# Side-chain changes in a minibinder against a Sneathia uracil-DNA glycosylase-like protein

The starting design was a helical, 80-residue minibinder set against a largely helical surface of a uracil-DNA glycosylase-like domain-containing protein from Sneathia. All structures and binding outcomes here were computed, with none measured experimentally.

Target sequence, possibly one domain of the protein: MWEELETGIKIYAKNTPYFGEGNKDADILVVFDHPFEKQLVGSENFKVLSNIFNFVKIDLNNCYFTYLVKYEPLNLVEESERKESMIYLLQEIYLVKPKYIVCIGEEVFNYLYKYYTNTKNEKLVIDISKCVGNVYDFYGIGLIPIYDMFKVKSLTYNEKKKMADILRGVNK

Starting binder sequence: MSKKELEDKLFDLLWDMAAEINFDGEEDSEEVFEFIEKVEELFESGDASKKSIRSVLDEFGDNPLVRKAYKKLEDNIKFN

Folding the sequences together gives this model.
Amino acid sequence: MWEELETGIKIYAKNTPYFGEGNKDADILVVFDHPFEKQLVGSENFKVLSNIFNFVKIDLNNCYFTYLVKYEPLNLVEESERKESMIYLLQEIYLVKPKYIVCIGEEVFNYLYKYYTNTKNEKLVIDISKCVGNVYDFYGIGLIPIYDMFKVKSLTYNEKKKMADILRGVNK
Amino acid sequence: MSKKELEDKLFDLLWDMAAEINFDGEEDSEEVFEFIEKVEELFESGDASKKSIRSVLDEFGDNPLVRKAYKKLEDNIKFN
Repeated sequence: MWEELETGIKIYAKNTPYFGEGNKDADILVVFDHPFEKQLVGSENFKVLSNIFNFVKIDLNNCYFTYLVKYEPLNLVEESERKESMIYLLQEIYLVKPKYIVCIGEEVFNYLYKYYTNTKNEKLVIDISKCVGNVYDFYGIGLIPIYDMFKVKSLTYNEKKKMADILRGVNK
Repeated sequence: MSKKELEDKLFDLLWDMAAEINFDGEEDSEEVFEFIEKVEELFESGDASKKSIRSVLDEFGDNPLVRKAYKKLEDNIKFN
């Protein structure tokens, strides 16, 4: 199953393919919208994420890290690319069987939420600042939007508190 | 300052440190979080003082990230 997933990703990728990393039996699936550094682990954004997870007591060994779009995009990511990529993320969700999906940033959250709720208006943008602090449903999995790793450096106290509180509730 | 104000200020400081500190290696970052956790325990128990926090700092030797965390704490929070 994992081998078939990797083969499918290599075939569909329009550029350098990127595969998920971490614990394949994790309770927490962490999803970035697309690659923006050469490697996930060791990247500056991953270091920031890991620091915040440690701060809120999330065990990195109980996480699987991946992308919605599984290749380095040539330009700004288009909705058609997210749509084409979704089957591979669904396969990862099936294989990992997480209890929670943590969406890194507005784009990932919007796509997964609209996918599950069958929202037809592709131009609708759900403001993540009104959603951080809540858990949403994704086929019985807890869907958790958080701010992206550039935004976390400039949050207000209330934004930090909402994000920290929801994350503290994930890993018991 | 009130207990709530202190807790809010400590949380805000620790968040900013987590988001800003570029850690080299897992051991260095673990020591920073251990330091922070011990300082939080001192505030929660009412035992936080310049002396007690300095004693905690000394447990971490010359770790530059821990010393940066202590400096940020010292600059932003007053102790007895």

Binder helix 1 supplied most of the interface. Its Phe11, Leu14 and Trp15 gathered around target Phe55, while Asp12 and Asp16 formed salt bridges with target Lys160. The backbone of binder Ala18 and Ile21 hydrogen-bonded to target Asn51. From helix 2, Phe33 lay against target Asn51, Asn54 and Phe55, and Glu37 paired with target Lys57.

Each candidate was made from, and compared with, the best design so far, termed the reference.

## 1. N22W + F23Y

With N22W + F23Y, predicted affinity was far lower. In the reference, these binder loop residues lay by the target, Asn22 grazing its Lys47 and Phe23 resting on its Asn51. The candidate could not be placed reliably, perhaps because the loop did not accommodate the added bulk.

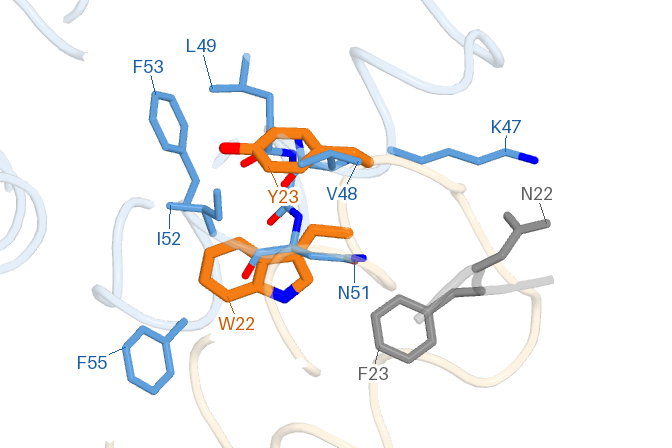
N22W + F23Y overlaid on the reference pose near target Lys47 and Asn51, with old side chains gray, new ones orange and target residues blue. These views use one predicted model apiece and draw its polar contacts as dashes; only those that persist from model to model count as bonds in the text.

## 2. W15Q + A19I

W15Q + A19I was predicted to be strongly deleterious. On helix 1, Trp15 had nestled among target Ile52, Phe55, Leu155, Lys160, Met163 and Ala164, and Ala19 had touched target Lys153. No dependable binding mode emerged. Polar glutamine probably suited this mostly nonpolar patch poorly, although the changes were not separated.

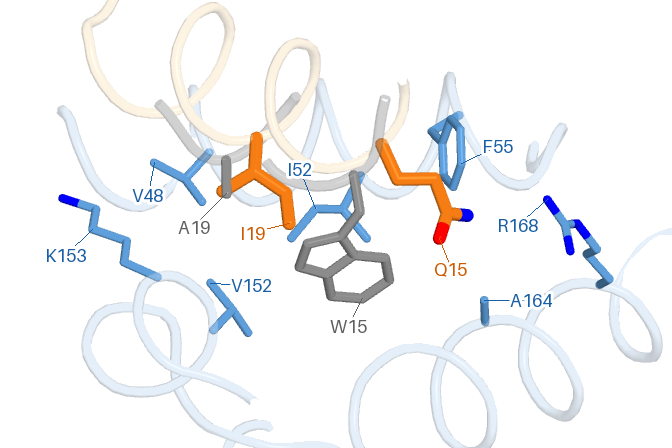
W15Q + A19I on the reference pose, with target Ile52, Phe55 and Lys153.

## 3. D12Q + W15Q

The D12Q + W15Q candidate was predicted to bind much more weakly. It gave up both the charge that paired with target Lys160 and the neighboring aromatic ring, and its position on the target was uncertain. Either loss could have contributed.

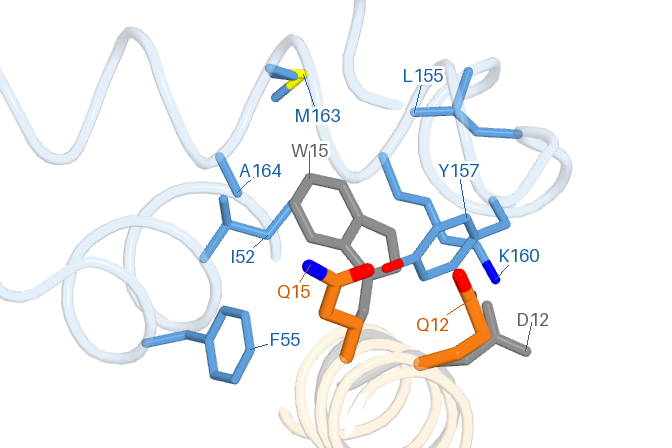
D12Q + W15Q on the reference pose, with target Phe55, Tyr157 and Lys160.

## 4. D16A + A18F

Predicted affinity was lower for D16A + A18F, and the complex was poorly defined. Alanine could not maintain binder Asp16's salt bridge to target Lys160. Binder Ala18 had sat close against target Asn51, where a phenyl ring may have been too large.

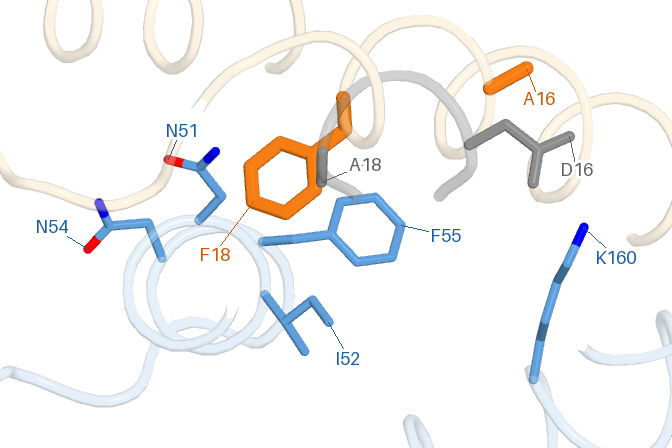
D16A + A18F on the reference pose, with target Asn51 and Lys160.

## 5. F11V + D16E

F11V + D16E lowered predicted affinity sharply, leaving no trustworthy pose. Binder Phe11 had reached across target Phe55, Tyr157, Lys160, Lys161 and Ala164. Since glutamate preserved the charge at position 16, the likelier cause was valine, which is too short to cover the same surface.

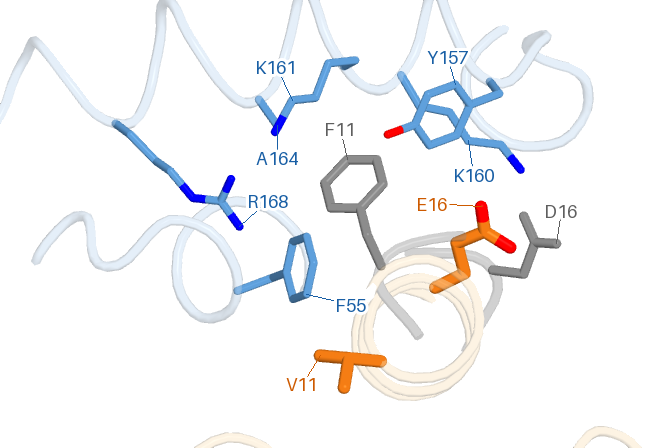
F11V + D16E on the reference pose, with target Phe55, Tyr157 and Lys160.

## 6. W15Q + A18L

Much weaker binding was predicted for W15Q + A18L. The changes removed a large ring from beside target Ile52 and Phe55 and added bulk near target Asn51. Like the earlier Gln15 candidates, this one lacked a settled pose, suggesting that binder position 15 needed a hydrophobic side chain.

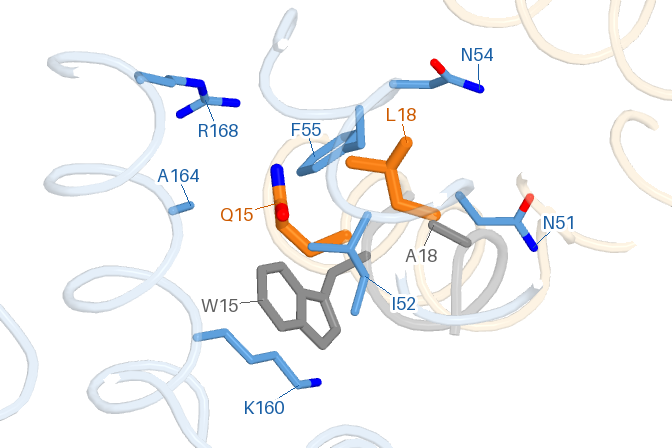
W15Q + A18L on the reference pose, with target Asn51, Ile52 and Phe55.

## 7. D12W + A18W

For D12W + A18W, predicted affinity was far lower, and no reliable arrangement was found. Binder Asp12 had leaned on target Tyr157 while pairing with Lys160. Losing its charge may have compounded crowding at binder position 18, where tryptophan replaced a residue bearing only a methyl group.

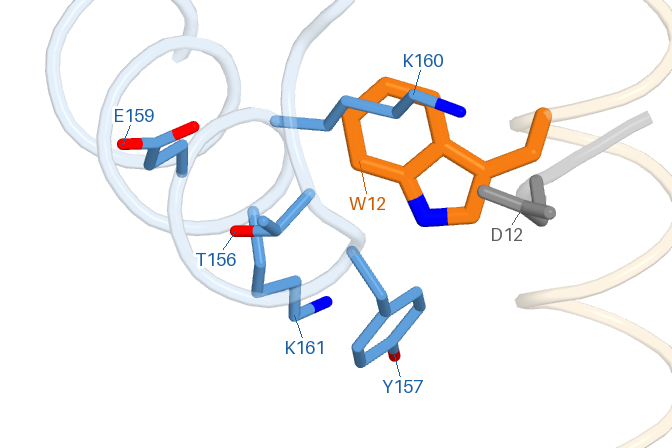
D12W on the reference pose, with target Tyr157 and Lys160.

## 8. N22E + E37A

N22E + E37A was predicted to be about neutral, and the starting design remained the reference. Neither new residue kept a persistent target contact, so the glancing touch on target Lys47 and the salt bridge to target Lys57 disappeared. That bridge apparently contributed little, as is common for ion pairs exposed to water.

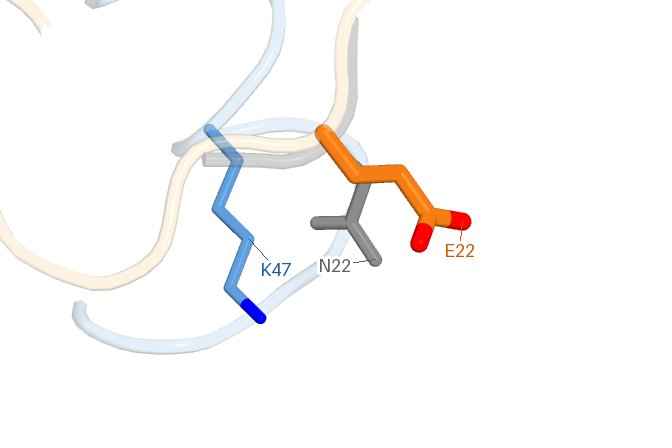
N22E beside target Lys47.

## 9. F11K + L14F

F11K + L14F was predicted to be highly deleterious. Both original helix 1 residues had contacted target Phe55, and the candidate had no well-defined placement. Lysine would have brought a charge into this nonpolar cluster, while the larger Phe14 may have crowded it.

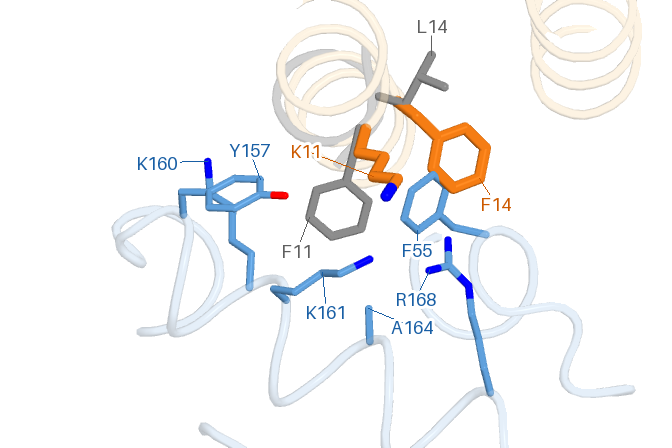
F11K + L14F on the reference pose, with target Phe55, Lys160 and Lys161.

## 10. D8K + W15F

The D8K + W15F candidate was predicted to bind more tightly and became the reference. Binder Lys8 stayed against target Tyr157 without the hydrogen bond that Asp8 had made. Binder Phe15 retained target Ile52, Phe55, Lys160 and Met163, left Leu155 and Ala164, and packed against Val152, whose backbone had accepted a hydrogen bond from tryptophan.

Nearby, binder Ala18 and Ile36 gained contact with target Phe55, and the backbone of binder Ala19 bonded to target Asn51. Binder Asp12, Ala18 and Ala19 lost their packing against target Tyr157, Asn51 and Lys153, respectively. The smaller ring may have let the helices settle around target Phe55, but neither change was tested alone.

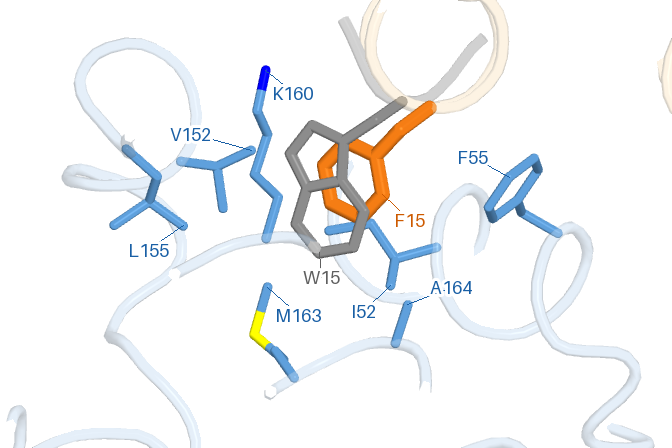
W15F among target Ile52, Phe55, Val152 and Met163.

## 11. A19V + E37A

Predicted affinity was higher with A19V + E37A, and both changes were carried forward. Binder Val19 kept the backbone hydrogen bond to target Asn51 and reached the nonpolar target residues Ile52 and Val152. Binder Ala37 only brushed target Lys57, the former salt-bridge partner. Because E37A had earlier belonged to a neutral pair, the added packing at position 19 was the more plausible source of the gain.

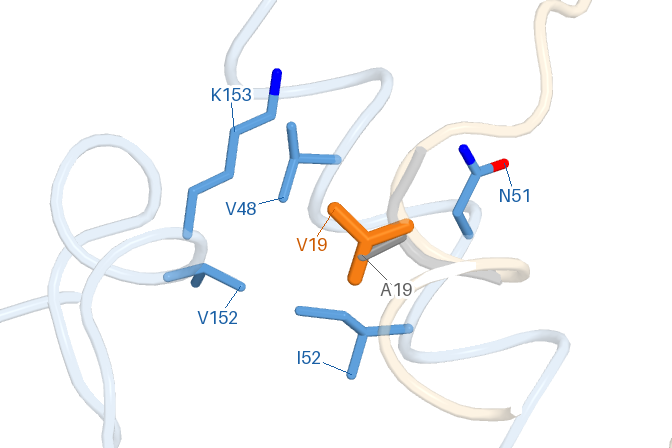
A19V with target Asn51, Ile52 and Val152.

## 12. D12E + F33Y

D12E + F33Y was predicted to be deleterious. Binder Glu12 kept the salt bridge to target Lys160 and added contact with Tyr157. Binder Tyr33 preserved the ring's packing and hydrogen-bonded to target Asn51, while binder Phe23 lost a contact with target Lys47. These mostly favorable-looking differences did not explain the result.

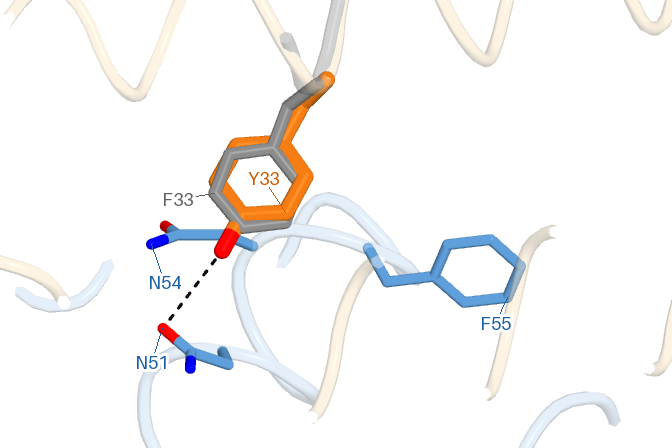
F33Y with target Asn51, Asn54 and Phe55.

## 13. V19I + I36M

V19I + I36M was predicted to be beneficial, giving a new reference. Binder Ile19 lost the backbone bond to target Asn51 but extended its packing from target Ile52 and Val152 to Val48 and Lys153. On helix 2, Met36 met target Phe55 as isoleucine had. Fuller hydrophobic coverage at position 19 was a reasonable explanation, though methionine may also have helped.

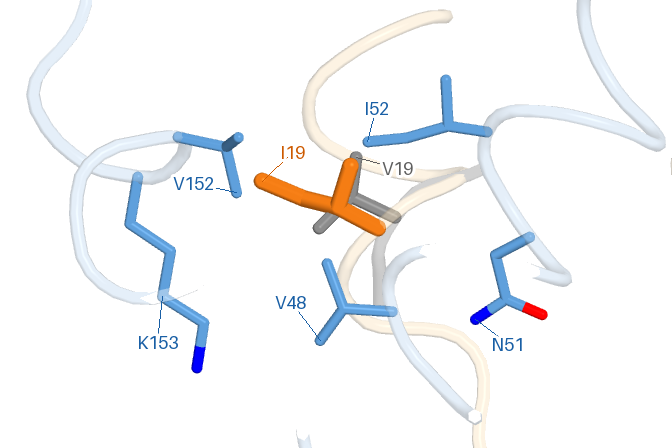
V19I with target Val48, Ile52, Val152 and Lys153.

## 14. F11L + F15M

With F11L + F15M, the binder was predicted to bind far more weakly and could not be positioned with confidence. Both phenylalanines had contacted target Phe55 and Lys160. Their replacements were also hydrophobic, which suggested that ring size or shape mattered at one or both positions.

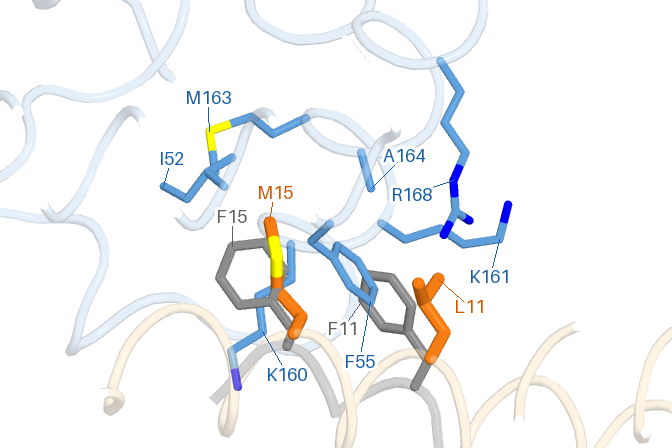
F11L + F15M with target Ile52, Phe55, Lys160 and Met163.

## 15. F11Y + I21H

Predicted affinity was much lower for F11Y + I21H. Binder Tyr11 kept most of phenylalanine's neighbors but lost target Ala164, and binder His21 only skimmed target Asn51, without the backbone hydrogen bond. Binder Phe15 also parted from target Ile52, and binder Met36 from target Phe55, consistent with a wider loosening of the interface.

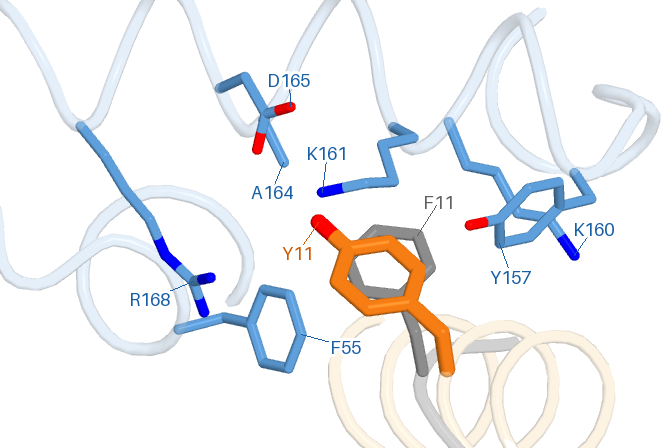
F11Y with target Phe55, Tyr157, Ala164 and Asp165.

## 16. F15I + F33S

F15I + F33S caused a large drop in predicted affinity, with no credible pose. The changes removed the helix 1 ring beside target Ile52 and Met163 and the helix 2 ring over target Asn51 and Asn54. Both had also touched target Phe55, which the smaller replacements probably could not enclose.

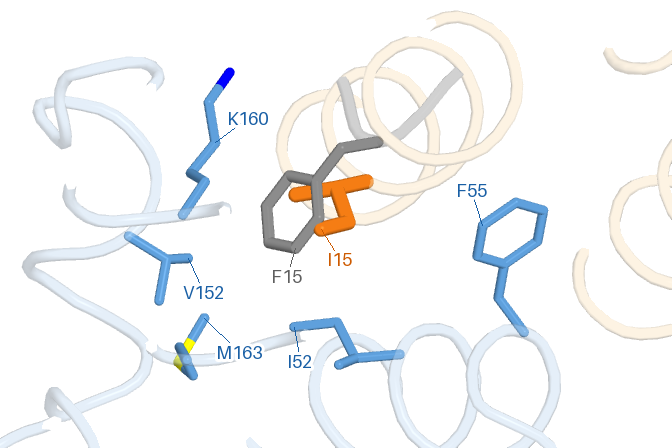
F15I with target Ile52, Phe55 and Met163.

## 17. F11Y + L73I

The F11Y + L73I candidate was predicted to bind more weakly. Binder Tyr11 again lost target Ala164, whereas position 73, on binder helix 4, had no lasting target contact before or after. A poorly accommodated hydroxyl was the simplest reading, although an indirect effect of Ile73 remained possible.

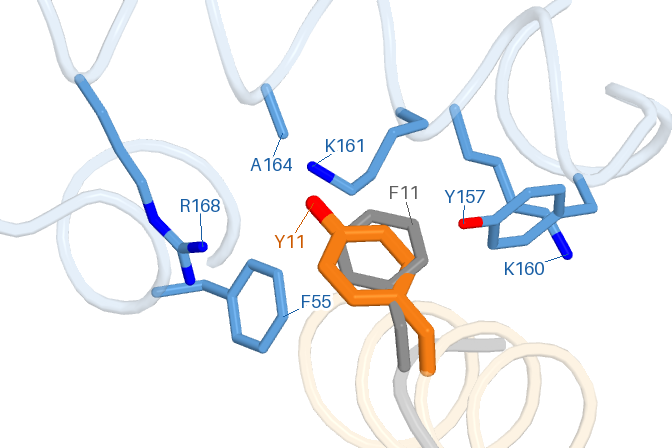
F11Y with target Phe55, Lys161 and Ala164.

## 18. D12S + I21H

D12S + I21H gave lower predicted affinity. Binder Ser12 made a hydrogen bond to target Lys160 in place of the salt bridge, and binder His21 this time kept the backbone bond to target Asn51. As in the other His21 candidate, binder Phe15 and Met36 lost target Ile52 and Phe55, respectively. The loop change may therefore have disturbed the central packing, adding to the loss of charge pairing.

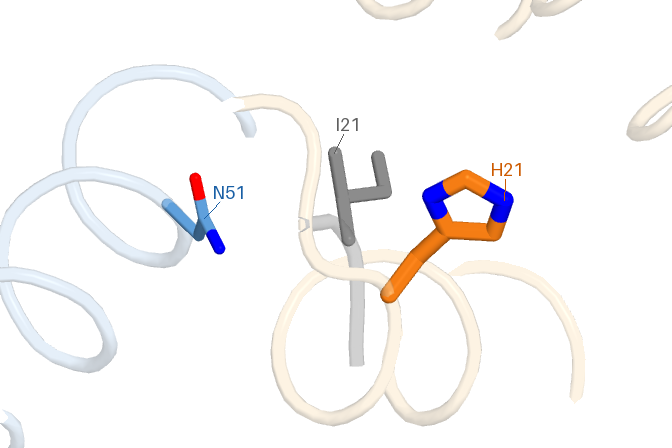
I21H beside target Asn51.

## The final design and what the target favors

Candidate 13 was the best overall, with predicted affinity far higher than that of the starting design. It carried D8K + W15F + A19I + I36M + E37A.

Final binder sequence: MSKKELEKKLFDLLFDMAIEINFDGEEDSEEVFEFMAKVEELFESGDASKKSIRSVLDEFGDNPLVRKAYKKLEDNIKFN

Its interface was modelled with confidence and also included a salt bridge from binder Glu40 to target Arg168.

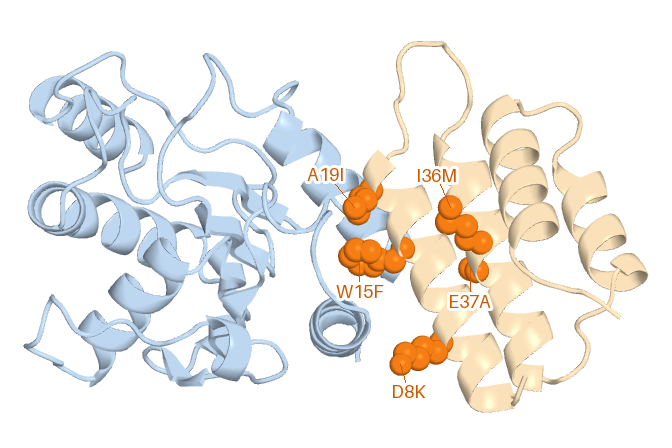
The final complex, with the target pale blue, the binder pale orange and side chains that differ from the start as orange spheres.

Because changes came in pairs, preferences at single positions remained inferences. The predictions favored a close hydrophobic enclosure of target Phe55, built on phenylalanines at binder positions 11, 15 and 33 and completed by Leu14, a small Ala18 and Met36. At binder position 19 they favored a branched aliphatic side chain, with isoleucine reaching target Val48, Ile52 and Val152. Around this center, they favored aspartates at binder positions 12 and 16 facing target Lys160, and backbone hydrogen bonds from binder Ala18 and Ile21 to target Asn51. The salt bridge to target Lys57 appeared dispensable.

The predictions disfavored binders with nonaromatic residues at 11 or 15, tyrosine at 11 or 33, bulky residues at 18, histidine at 21, or enlarged loop residues at 22 and 23 together. Overall, well-fitted nonpolar packing tracked higher predicted affinity better than additional hydrogen bonds did.